# Designing a minibinder for an ArnR1-like winged helix-turn-helix protein

A patch of leucines and valines bordered by charged side chains poses a chemical problem: a binder has to cover the greasy surface while accommodating the charges around it. Here that patch belongs to an ArnR1-like winged helix-turn-helix domain-containing protein, and the binder is a helical chain of 89 residues.

Target sequence: MFKRGGVEKFLLTFIRYNARELPQHKIIDFAGSGSFYQNVEHLKRLGLIEETVCFSEEKGVRVKCVRLTDKGVQVVERLRELRELVFGRPL

Starting binder sequence: LRRLIRAIAAFAAARLPESSELIEMFLEEFRRLVKKVEKKKGGKKGRKKARKIVEKLFRALERQPEPDILTILQLIIEAAREMKAMMNA

Predicted starting complex, target first:
């Protein structure tokens, strides 16, 4: 089985919101809380993300956030290109 | 061709086990593209050309003495670009 939903959805959140840094709650909403907590440490170990604090306009306060490292940005960019090649360039 | 792509996934997983899930995710998307190419450029010639691209990817991976995740993903992307170009030709 090559289907892996959790890691893909985690990374796709950054493409969905076109952002390098996101409030944790947006990733949890998109990927699920179980998948988030299972993947956050793995992605940190791979050097793709770091945990930060940032302002959430939705909540009006500072919250826990996830930021892509330079390496993480490059991985997400390759994922975006691959999906565009597979599904075309609709927009 | 599916068998060859699974061999690539196994090879990459042996070299970078902690990255295997990410690599498999990329290879599954690549495989979807290969299936589209086989549908659109069906027939023996289309499949032979697609197989050559996948074999080129495997040889490129085998030549990496110490691959990192970005190198592996870039090679998959290059193969995907070649596959897309063949489909549109």
């Amino acid at each position: 089985m090559f289907k892996r939903g959790g890691v893909e959805k985690f990374l796709l959140t950054f493409i969905r919101y076109n952002a390098r840094e996101l409030p944790q709650h947006k990733i949890i909403d998109f990927a699920g809380s179980g998948s988030f907590y299972q993947n956050v440490e793995h992605l940190k170990r791979l050097g793709l993300i770091e945990e930060t604090v940032c302002f959430s306009e939705e909540k009006g306060v500072r919250v826990k956030c996830v930021r892509l490292t330079d390496k993480g940005v490059q991985v997400v960019e390759r994922l975006r290109e691959l999906r565009e090649l597979v599904f075309g360039r609709p927009l | 061709l599916r068998r060859l792509i699974r061999a690539i996934a196994a090879f990459a997983a042996a070299r970078l086990p902690e990255s295997s899930e990410l690599i498999e995710m990329f290879l599954e998307e690549f495989r979807r593209l290969v299936k589209k190419v086989e549908k659109k450029k069906g027939g023996k010639k289309g499949r032979k050309k697609a197989r050559k691209i996948v074999e080129k990817l495997f040889r490129a991976l085998e030549r990496q003495p110490e691959p990192d995740i970005l190198t592996i993903l870039q090679l998959i992307i290059e193969a995907a670009r070649e596959m897309k170009a063949m489909m549109n030709a």

All structures and binding effects described here are computed predictions, not experimental findings.

At the start, binder helix 2 runs from target Arg4 and Val7 across Leu79 and Leu82 to Val86, while binder helix 4 lies along the target from Lys71 to Leu85. Each design adds mutations to the running best, initially the starting binder, and is compared with it.

## 1. Design L22D/L33V/Q74M

Does L22D/L33V/Q74M enhance predicted binding? No, it reduces it greatly, leaving no reliable model of the complex.

In the starting binder, Leu22 rests on target Val75, Leu33 on target Val86, and Gln74 hydrogen-bonds to target Arg78. Putting aspartate into a greasy pocket is a plausible cause, but the shorter valine and the loss of the glutamine amide may also matter.

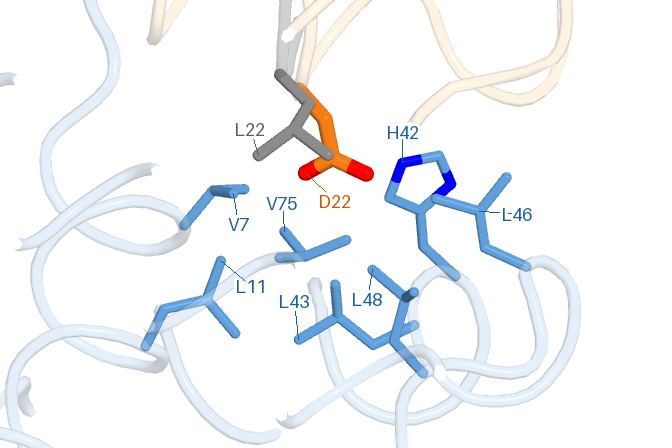
L22D, with the old side chain in gray, the new one in orange and target residues, including Val7, Leu11, Leu46 and Val75, in blue. Here and below, any dashes link polar atoms that lie close in one sampled model; a bond that most other predictions lack is treated as absent in the text.

## 2. Design E18K/L22K/A80K

True or false: E18K/L22K/A80K boosts modelled affinity. False; it falls steeply, and the binder finds no convincing placement.

Binder Glu18, in a loop, had bonded through its backbone to target His42, and binder Ala80 had grazed target Leu82 and Leu85. Lysines at 22 and 80 both bring charge toward hydrocarbon, which probably makes them costly to bury.

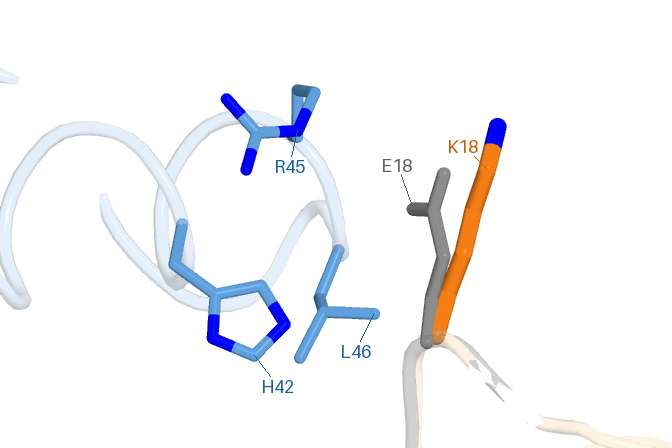
E18K near target His42, Arg45 and Leu46, with the variant overlaid on the earlier design's pose.

## 3. Design E21W/I69M/I77N

Is predicted binding increased, decreased or unchanged by E21W/I69M/I77N? Essentially unchanged.

Where binder Glu21 lay against target Arg4 and Val7, tryptophan covers Val7, His42, Leu43 and Leu46 and hydrogen-bonds to His42. Binder Met69 only skims the surface, as isoleucine did. Binder Asn77 exchanges packing on target Arg78, Glu81 and Leu82 for hydrogen bonds to Glu81 and the Arg78 backbone. Gains and losses may cancel.

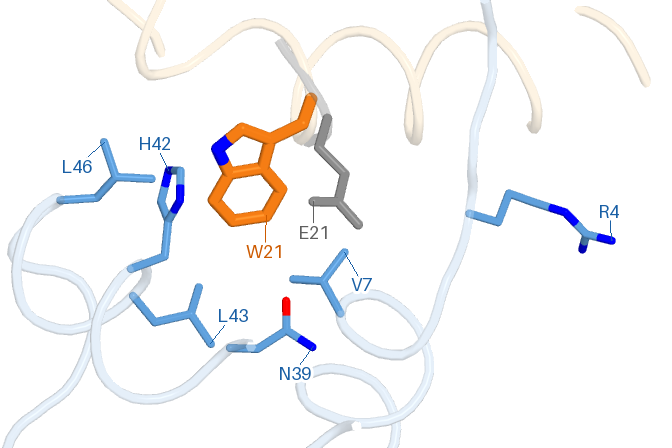
E21W among target Val7, His42, Leu43 and Leu46.

## 4. Design S19T/E28Y/I77G

Might S19T/E28Y/I77G make a weaker binder in the model? Not weaker, just about equivalent.

Glycine removes the packing at binder position 77, and the nearby binder Gln74 and Arg81 lose their polar bonds. However, binder Tyr28 now leans on target Arg4, and binder Met25, Phe26 and Leu73 add contacts that may compensate. Binder Thr19, like serine, merely brushes target Leu46.

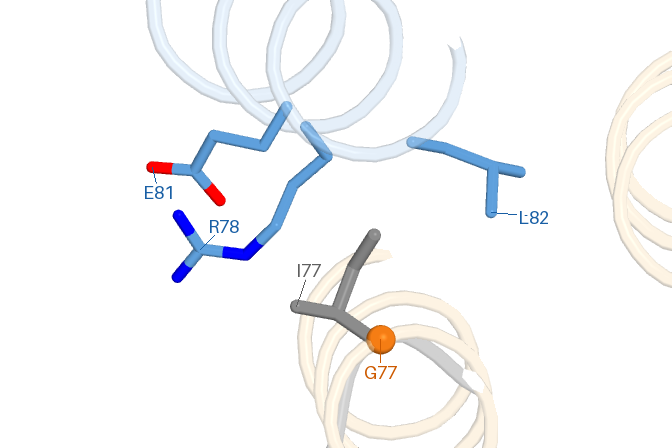
I77G opposite target Arg78, Glu81 and Leu82.

## 5. Design E24P/L70E/I77Q

Should E24P/L70E/I77Q count as a predicted gain of binding? No, it loses heavily, and no dependable pose emerges.

Proline may distort binder helix 2, while glutamate replaces the binder leucine that covered target Lys71, Gln74 and Val75. Since binder position 77 has already accepted asparagine and glycine, its glutamine seems the least likely cause.

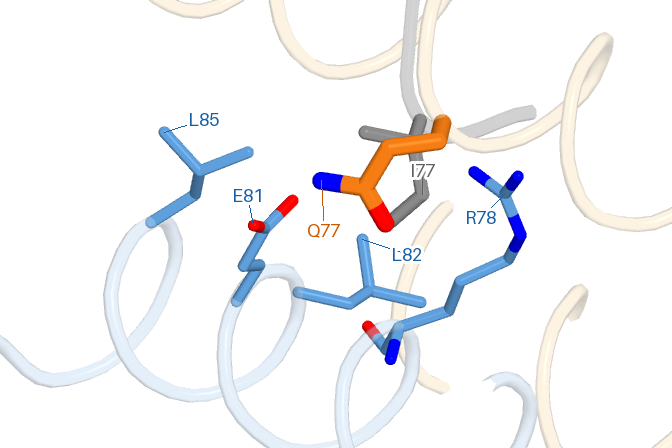
I77Q beside target Arg78, Glu81, Leu82 and Leu85.

## 6. Design E18M/E28R/L73K

Does E18M/E28R/L73K strengthen computed binding? No, it weakens it sharply, and the binder's position becomes uncertain.

Binder Leu73 had sat on target Val75, a poor partner for a lysine's charge. Binder Glu28 had hardly touched the target. The backbone bond from binder position 18 needs no particular side chain, though methionine could alter the loop.

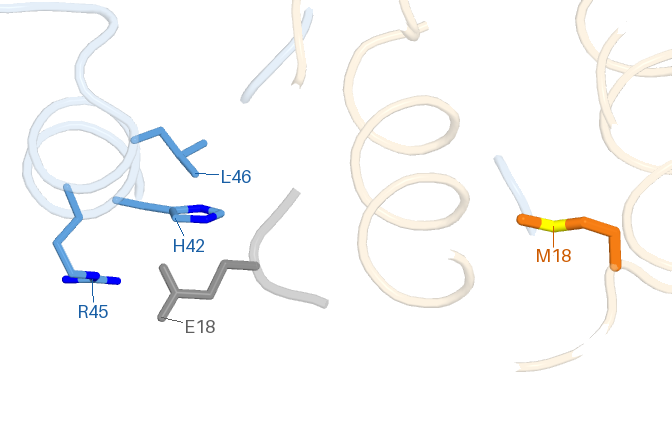
E18M by target His42, Arg45 and Leu46, with the variant superimposed on the earlier design's pose.

## 7. Design R6G/F26N/K36E

True or false: R6G/F26N/K36E raises expected affinity. False; it drops a long way.

The ring of binder Phe26 spanned target Arg78, Leu79 and Leu82, but asparagine reaches only Leu82. Binder Glu36 cannot donate the hydrogen bond that lysine gave to the target Val86 backbone, and binder Leu22 and Leu33 also lose their packing. Binder position 6 stays off the interface, although glycine could loosen helix 1.

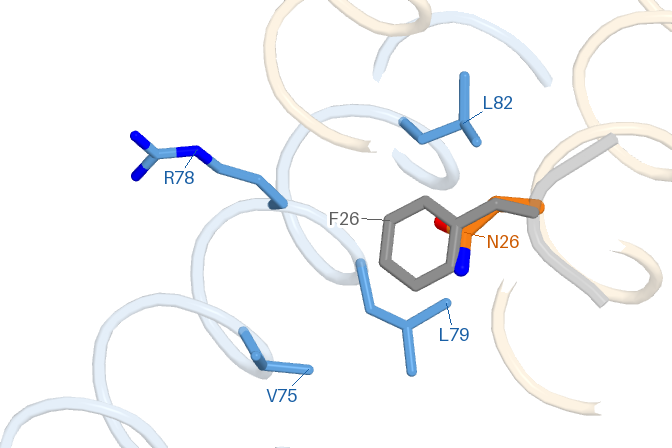
F26N facing target Val75, Arg78, Leu79 and Leu82.

## 8. Design R6Q/E21A/E24Q

How should the predicted effect of R6Q/E21A/E24Q on binding be classified? As roughly unchanged.

Binder Ala21 gives up glutamate's packing on target Arg4 and Val7. In exchange, binder Gln24 hydrogen-bonds to Arg4 and binder Met25 settles on Val7. With binder Gln6 making no lasting contact, the result suggests an adaptable edge of the interface.

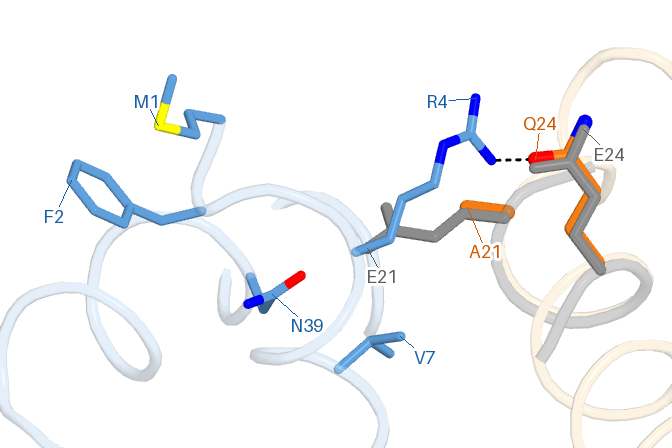
E21A and E24Q near target Phe2, Arg4, Val7 and Asn39.

## 9. Design R6V/A9M/E28L

Could R6V/A9M/E28L weaken modelled binding? No, it comes out about the same.

Binder positions 6 and 9, in helix 1, have no stable contact before or after, and binder Leu28 loses glutamate's faint touch on target Phe2. Extra hydrocarbon apparently offers little where it does not meet the target.

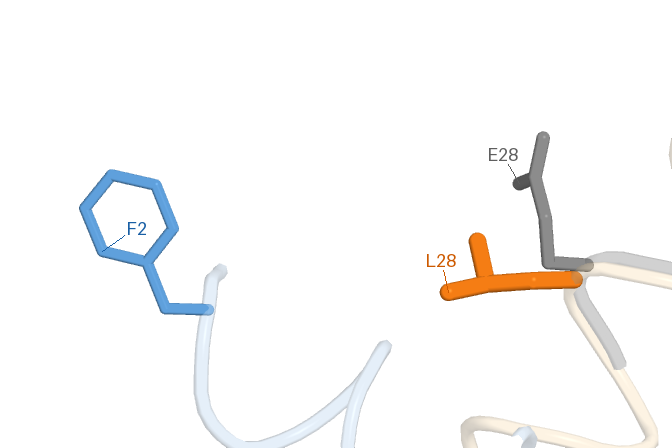
E28L shown with target Phe2.

## 10. Design E21D/E24R/F26I

Is E21D/E24R/F26I a gain-of-binding variant in the prediction? No, it loses binding.

Binder Ile26 only grazes target Leu82, leaving the ring's footprint largely uncovered. Neither Asp21 nor Arg24 of the binder holds on to the target, and binder Leu22 slips off target Val75. Lost packing at 26 is a likely contributor, as with asparagine.

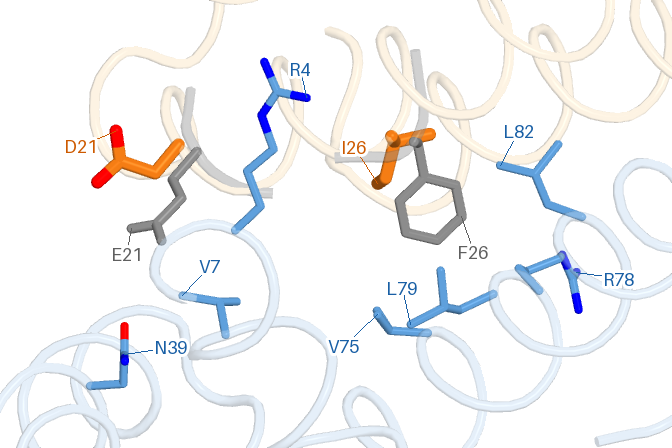
F26I and E21D with target Arg4, Val7, Arg78, Leu79 and Leu82.

## 11. Design E21D/L27F/I77L

Does E21D/L27F/I77L enhance predicted binding? Yes, and it becomes the running best, carrying all three mutations forward.

Binder Asp21 now lies against target Lys3 and His42 and hydrogen-bonds to His42. Binder Glu18 trades its own bond to that histidine for packing on target Leu46, while binder Leu22 again leaves target Val75. Binder Leu77 meets the same residues as isoleucine, perhaps with a better fit, and binder Phe27 stays clear of the target. No mutation can take sole credit: E21D also appeared in the weaker design 10.

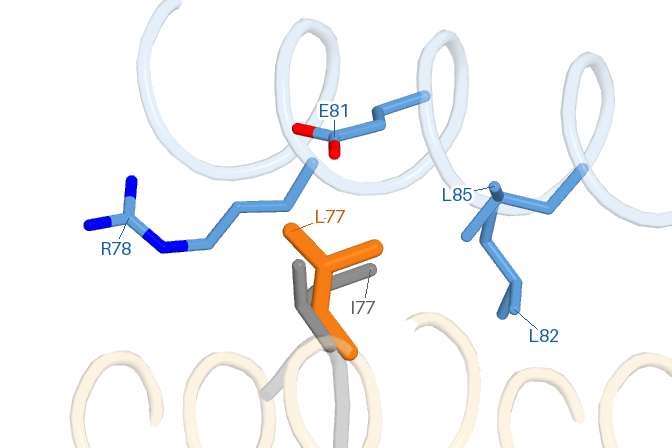
I77L against target Arg78, Glu81, Leu82 and Leu85.

## 12. Design F26T/K41H/R47G

True or false: F26T/K41H/R47G improves computed affinity. False; affinity goes down.

Binder Thr26 scarcely reaches target Leu79 and Leu82, and binder Asp21 stops packing on target His42. Binder positions 41 and 47 lie away from the interface, so the missing ring is the most direct explanation, though glycine might also destabilize helix 3.

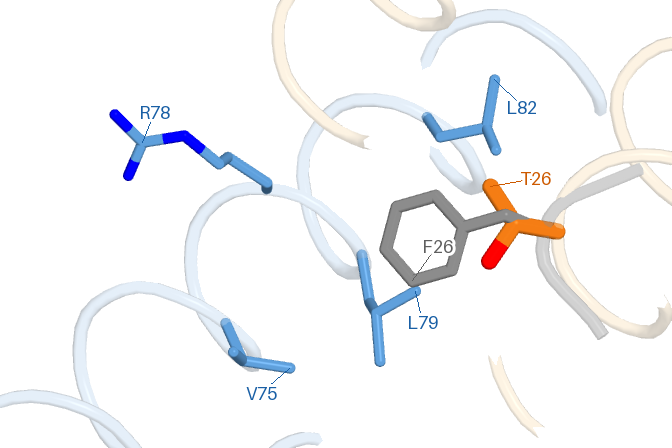
F26T across from target Val75, Arg78, Leu79 and Leu82.

## 13. Design K36I/Q74E/A80W

Does K36I/Q74E/A80W leave predicted binding increased, decreased or unchanged? Decreased, by a wide margin.

Binder Glu74 turns a hydrogen bond with target Arg78 into a salt bridge, and binder Trp80 covers target Leu85 and Val86. Yet binder Ile36 cannot bond to the target Val86 backbone, and binder Asp21 lets go of target His42. The bulky tryptophan may shift the whole binder.

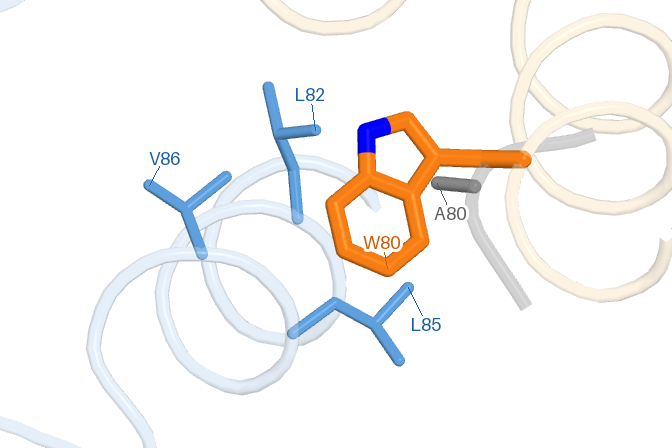
A80W beside target Leu82, Leu85 and Val86.

## 14. Design L22F/E29Q/L33R

Would L22F/E29Q/L33R be expected to make a weaker binder? Yes, a much weaker one.

Binder Phe22 presses on target Val7, Leu11, Leu48 and Val75, in a pocket that leucine now only skims. Binder Gln29 escapes repulsion from target Glu8 but forfeits a salt bridge to target Arg83. Binder Arg33 replaces packing on target Leu85 and Val86 with a bond to the Leu85 backbone. Binder Asp21 again leaves target His42. Crowding at 22 and lost hydrophobic cover at 33 are both plausible causes.

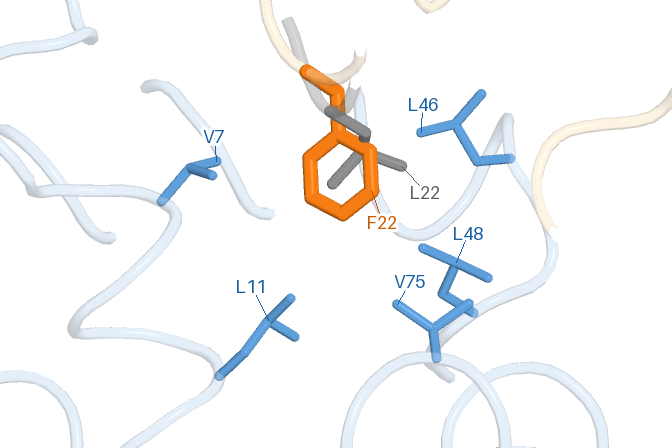
L22F amid target Val7, Leu11, Leu46, Leu48 and Val75.

## 15. Design F26W/L73V/A80L

Should F26W/L73V/A80L be considered a modelled gain of binding? No, it is a large loss.

Binder Trp26 retains the partners of phenylalanine, binder Val73 contacts target Arg78 instead of Val75, and binder Leu80 rests on target Leu82. Binder Asp21 loses target His42. These contacts do not fully explain so large a drop, though added bulk at 26 and 80 may spoil the fit.

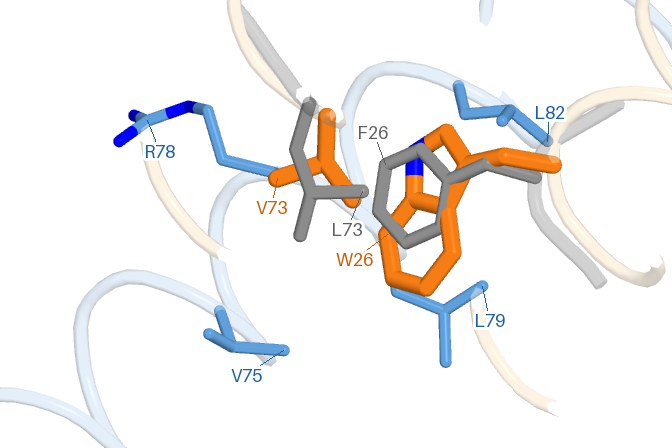
F26W and L73V with target Val75, Arg78, Leu79 and Leu82.

## 16. Design D21M/M25R/L33V

Does D21M/M25R/L33V tighten predicted binding? No, it reduces it severely.

Binder Met25 had covered target Val7, Glu8 and Leu79. Arginine forms a salt bridge with Glu8 but abandons that packing and approaches the like charge of target Lys3. Binder Met21 rests on target Arg4, without the bond to His42, while binder Val33 keeps leucine's partners. The salt bridge probably cannot repay these losses.

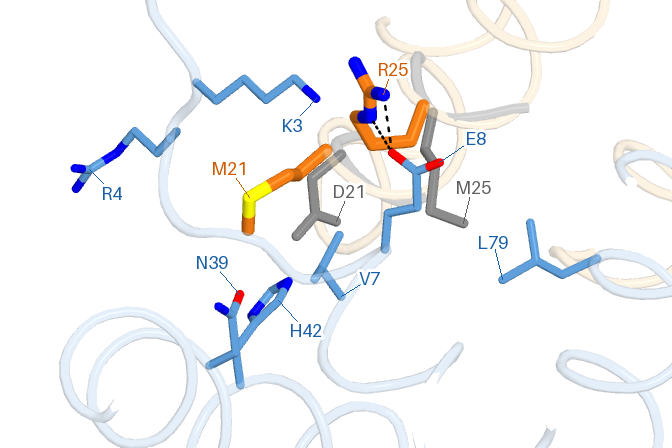
M25R and D21M near target Lys3, Arg4, Val7, Glu8, His42 and Leu79.

## 17. Design R6Q/E28R/E29L

True or false: R6Q/E28R/E29L boosts expected affinity. True; it goes up, and these mutations join the running best.

Binder Glu29 paired with target Arg83 but also sat near the negative target Glu8. Leucine sheds both interactions and packs against target Leu82, Arg83 and Phe87. Binder Arg32 moves onto target Val86 and Phe87, no longer crowding the charge of Arg83. Binder Gln6 and Arg28 make no lasting contact, so Leu29 is the likeliest source of the gain, although it is never tested alone.

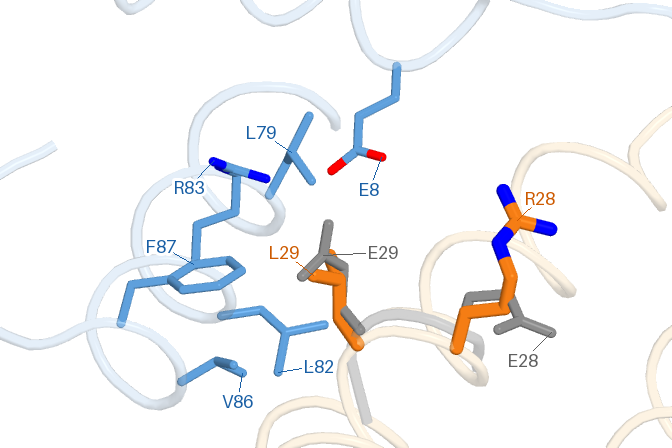
E29L and E28R with target Glu8, Leu82, Arg83, Val86 and Phe87.

## 18. Design D21E/F26Y/L77V

Is computed binding increased, decreased or unchanged with D21E/F26Y/L77V? Decreased.

In the running best, binder Asp21 bonds to target Arg4 and His42, whereas glutamate only brushes target Asn39. Binder Val77 falls short of target Leu82. Binder Tyr26 keeps the ring's packing and adds hydrogen bonds to the backbone of target Val75 and Leu79, which may not repay burying its hydroxyl or offset the other losses.

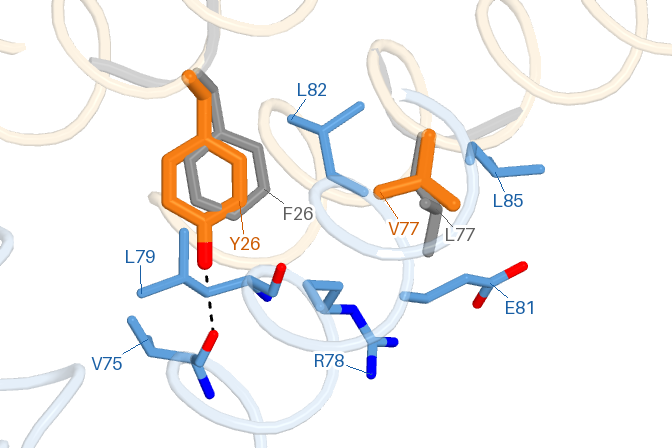
F26Y and L77V along target Val75, Arg78, Leu79, Glu81, Leu82 and Leu85.

## What this target wants from a binder

The best design overall is design 17, which carries R6Q/E21D/L27F/E28R/E29L/I77L. It has a confidently modelled interface and is predicted to bind far better than the start.

Final binder sequence: LRRLIQAIAAFAAARLPESSDLIEMFFRLFRRLVKKVEKKKGGKKGRKKARKIVEKLFRALERQPEPDILTILQLILEAAREMKAMMNA

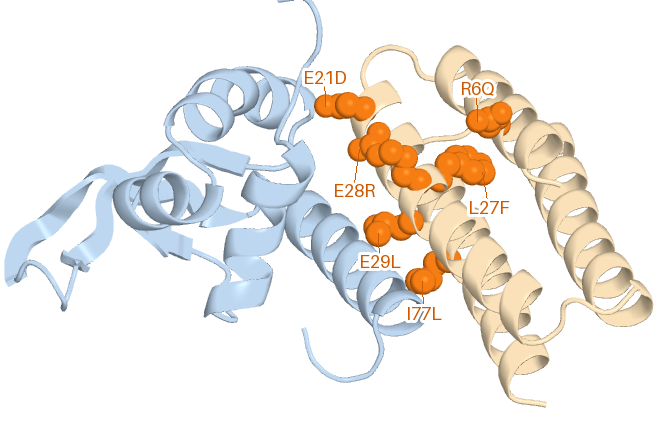
The final complex, with the target in pale blue, the binder in pale orange and side chains that differ from the start as orange spheres.

The predictions favor a hydrophobic stripe on binder helix 2: Met25 on target Leu79, Phe26 across Arg78, Leu79 and Leu82, Leu29 against Leu82, Arg83 and Phe87, and Leu33 on Leu85 and Val86. Every design that replaces Phe26 fares worse, even with another aromatic. On binder helix 4, they favor Leu70 and Leu73 over target Val75, and Leu77 beside target Leu82, though position 77 is more forgiving.

Around this core, the preferred models use polar groups with nearby partners. Binder Asp21 engages target Arg4 and His42, binder Gln74 meets target Arg78, and binder Arg81 pairs with target Glu81. Binder Lys36 and Lys84 donate hydrogen bonds to the target backbone at Val86 and Leu85.

The predictions disfavor charge at binder positions 22, 25, 33, 70 and 73, extra bulk at 22 and 80, and removal of Lys36. Because mutations always come in groups, these preferences are inferences. The broad pattern favors well-fitted hydrophobic side chains in the middle, with charges kept to the rim.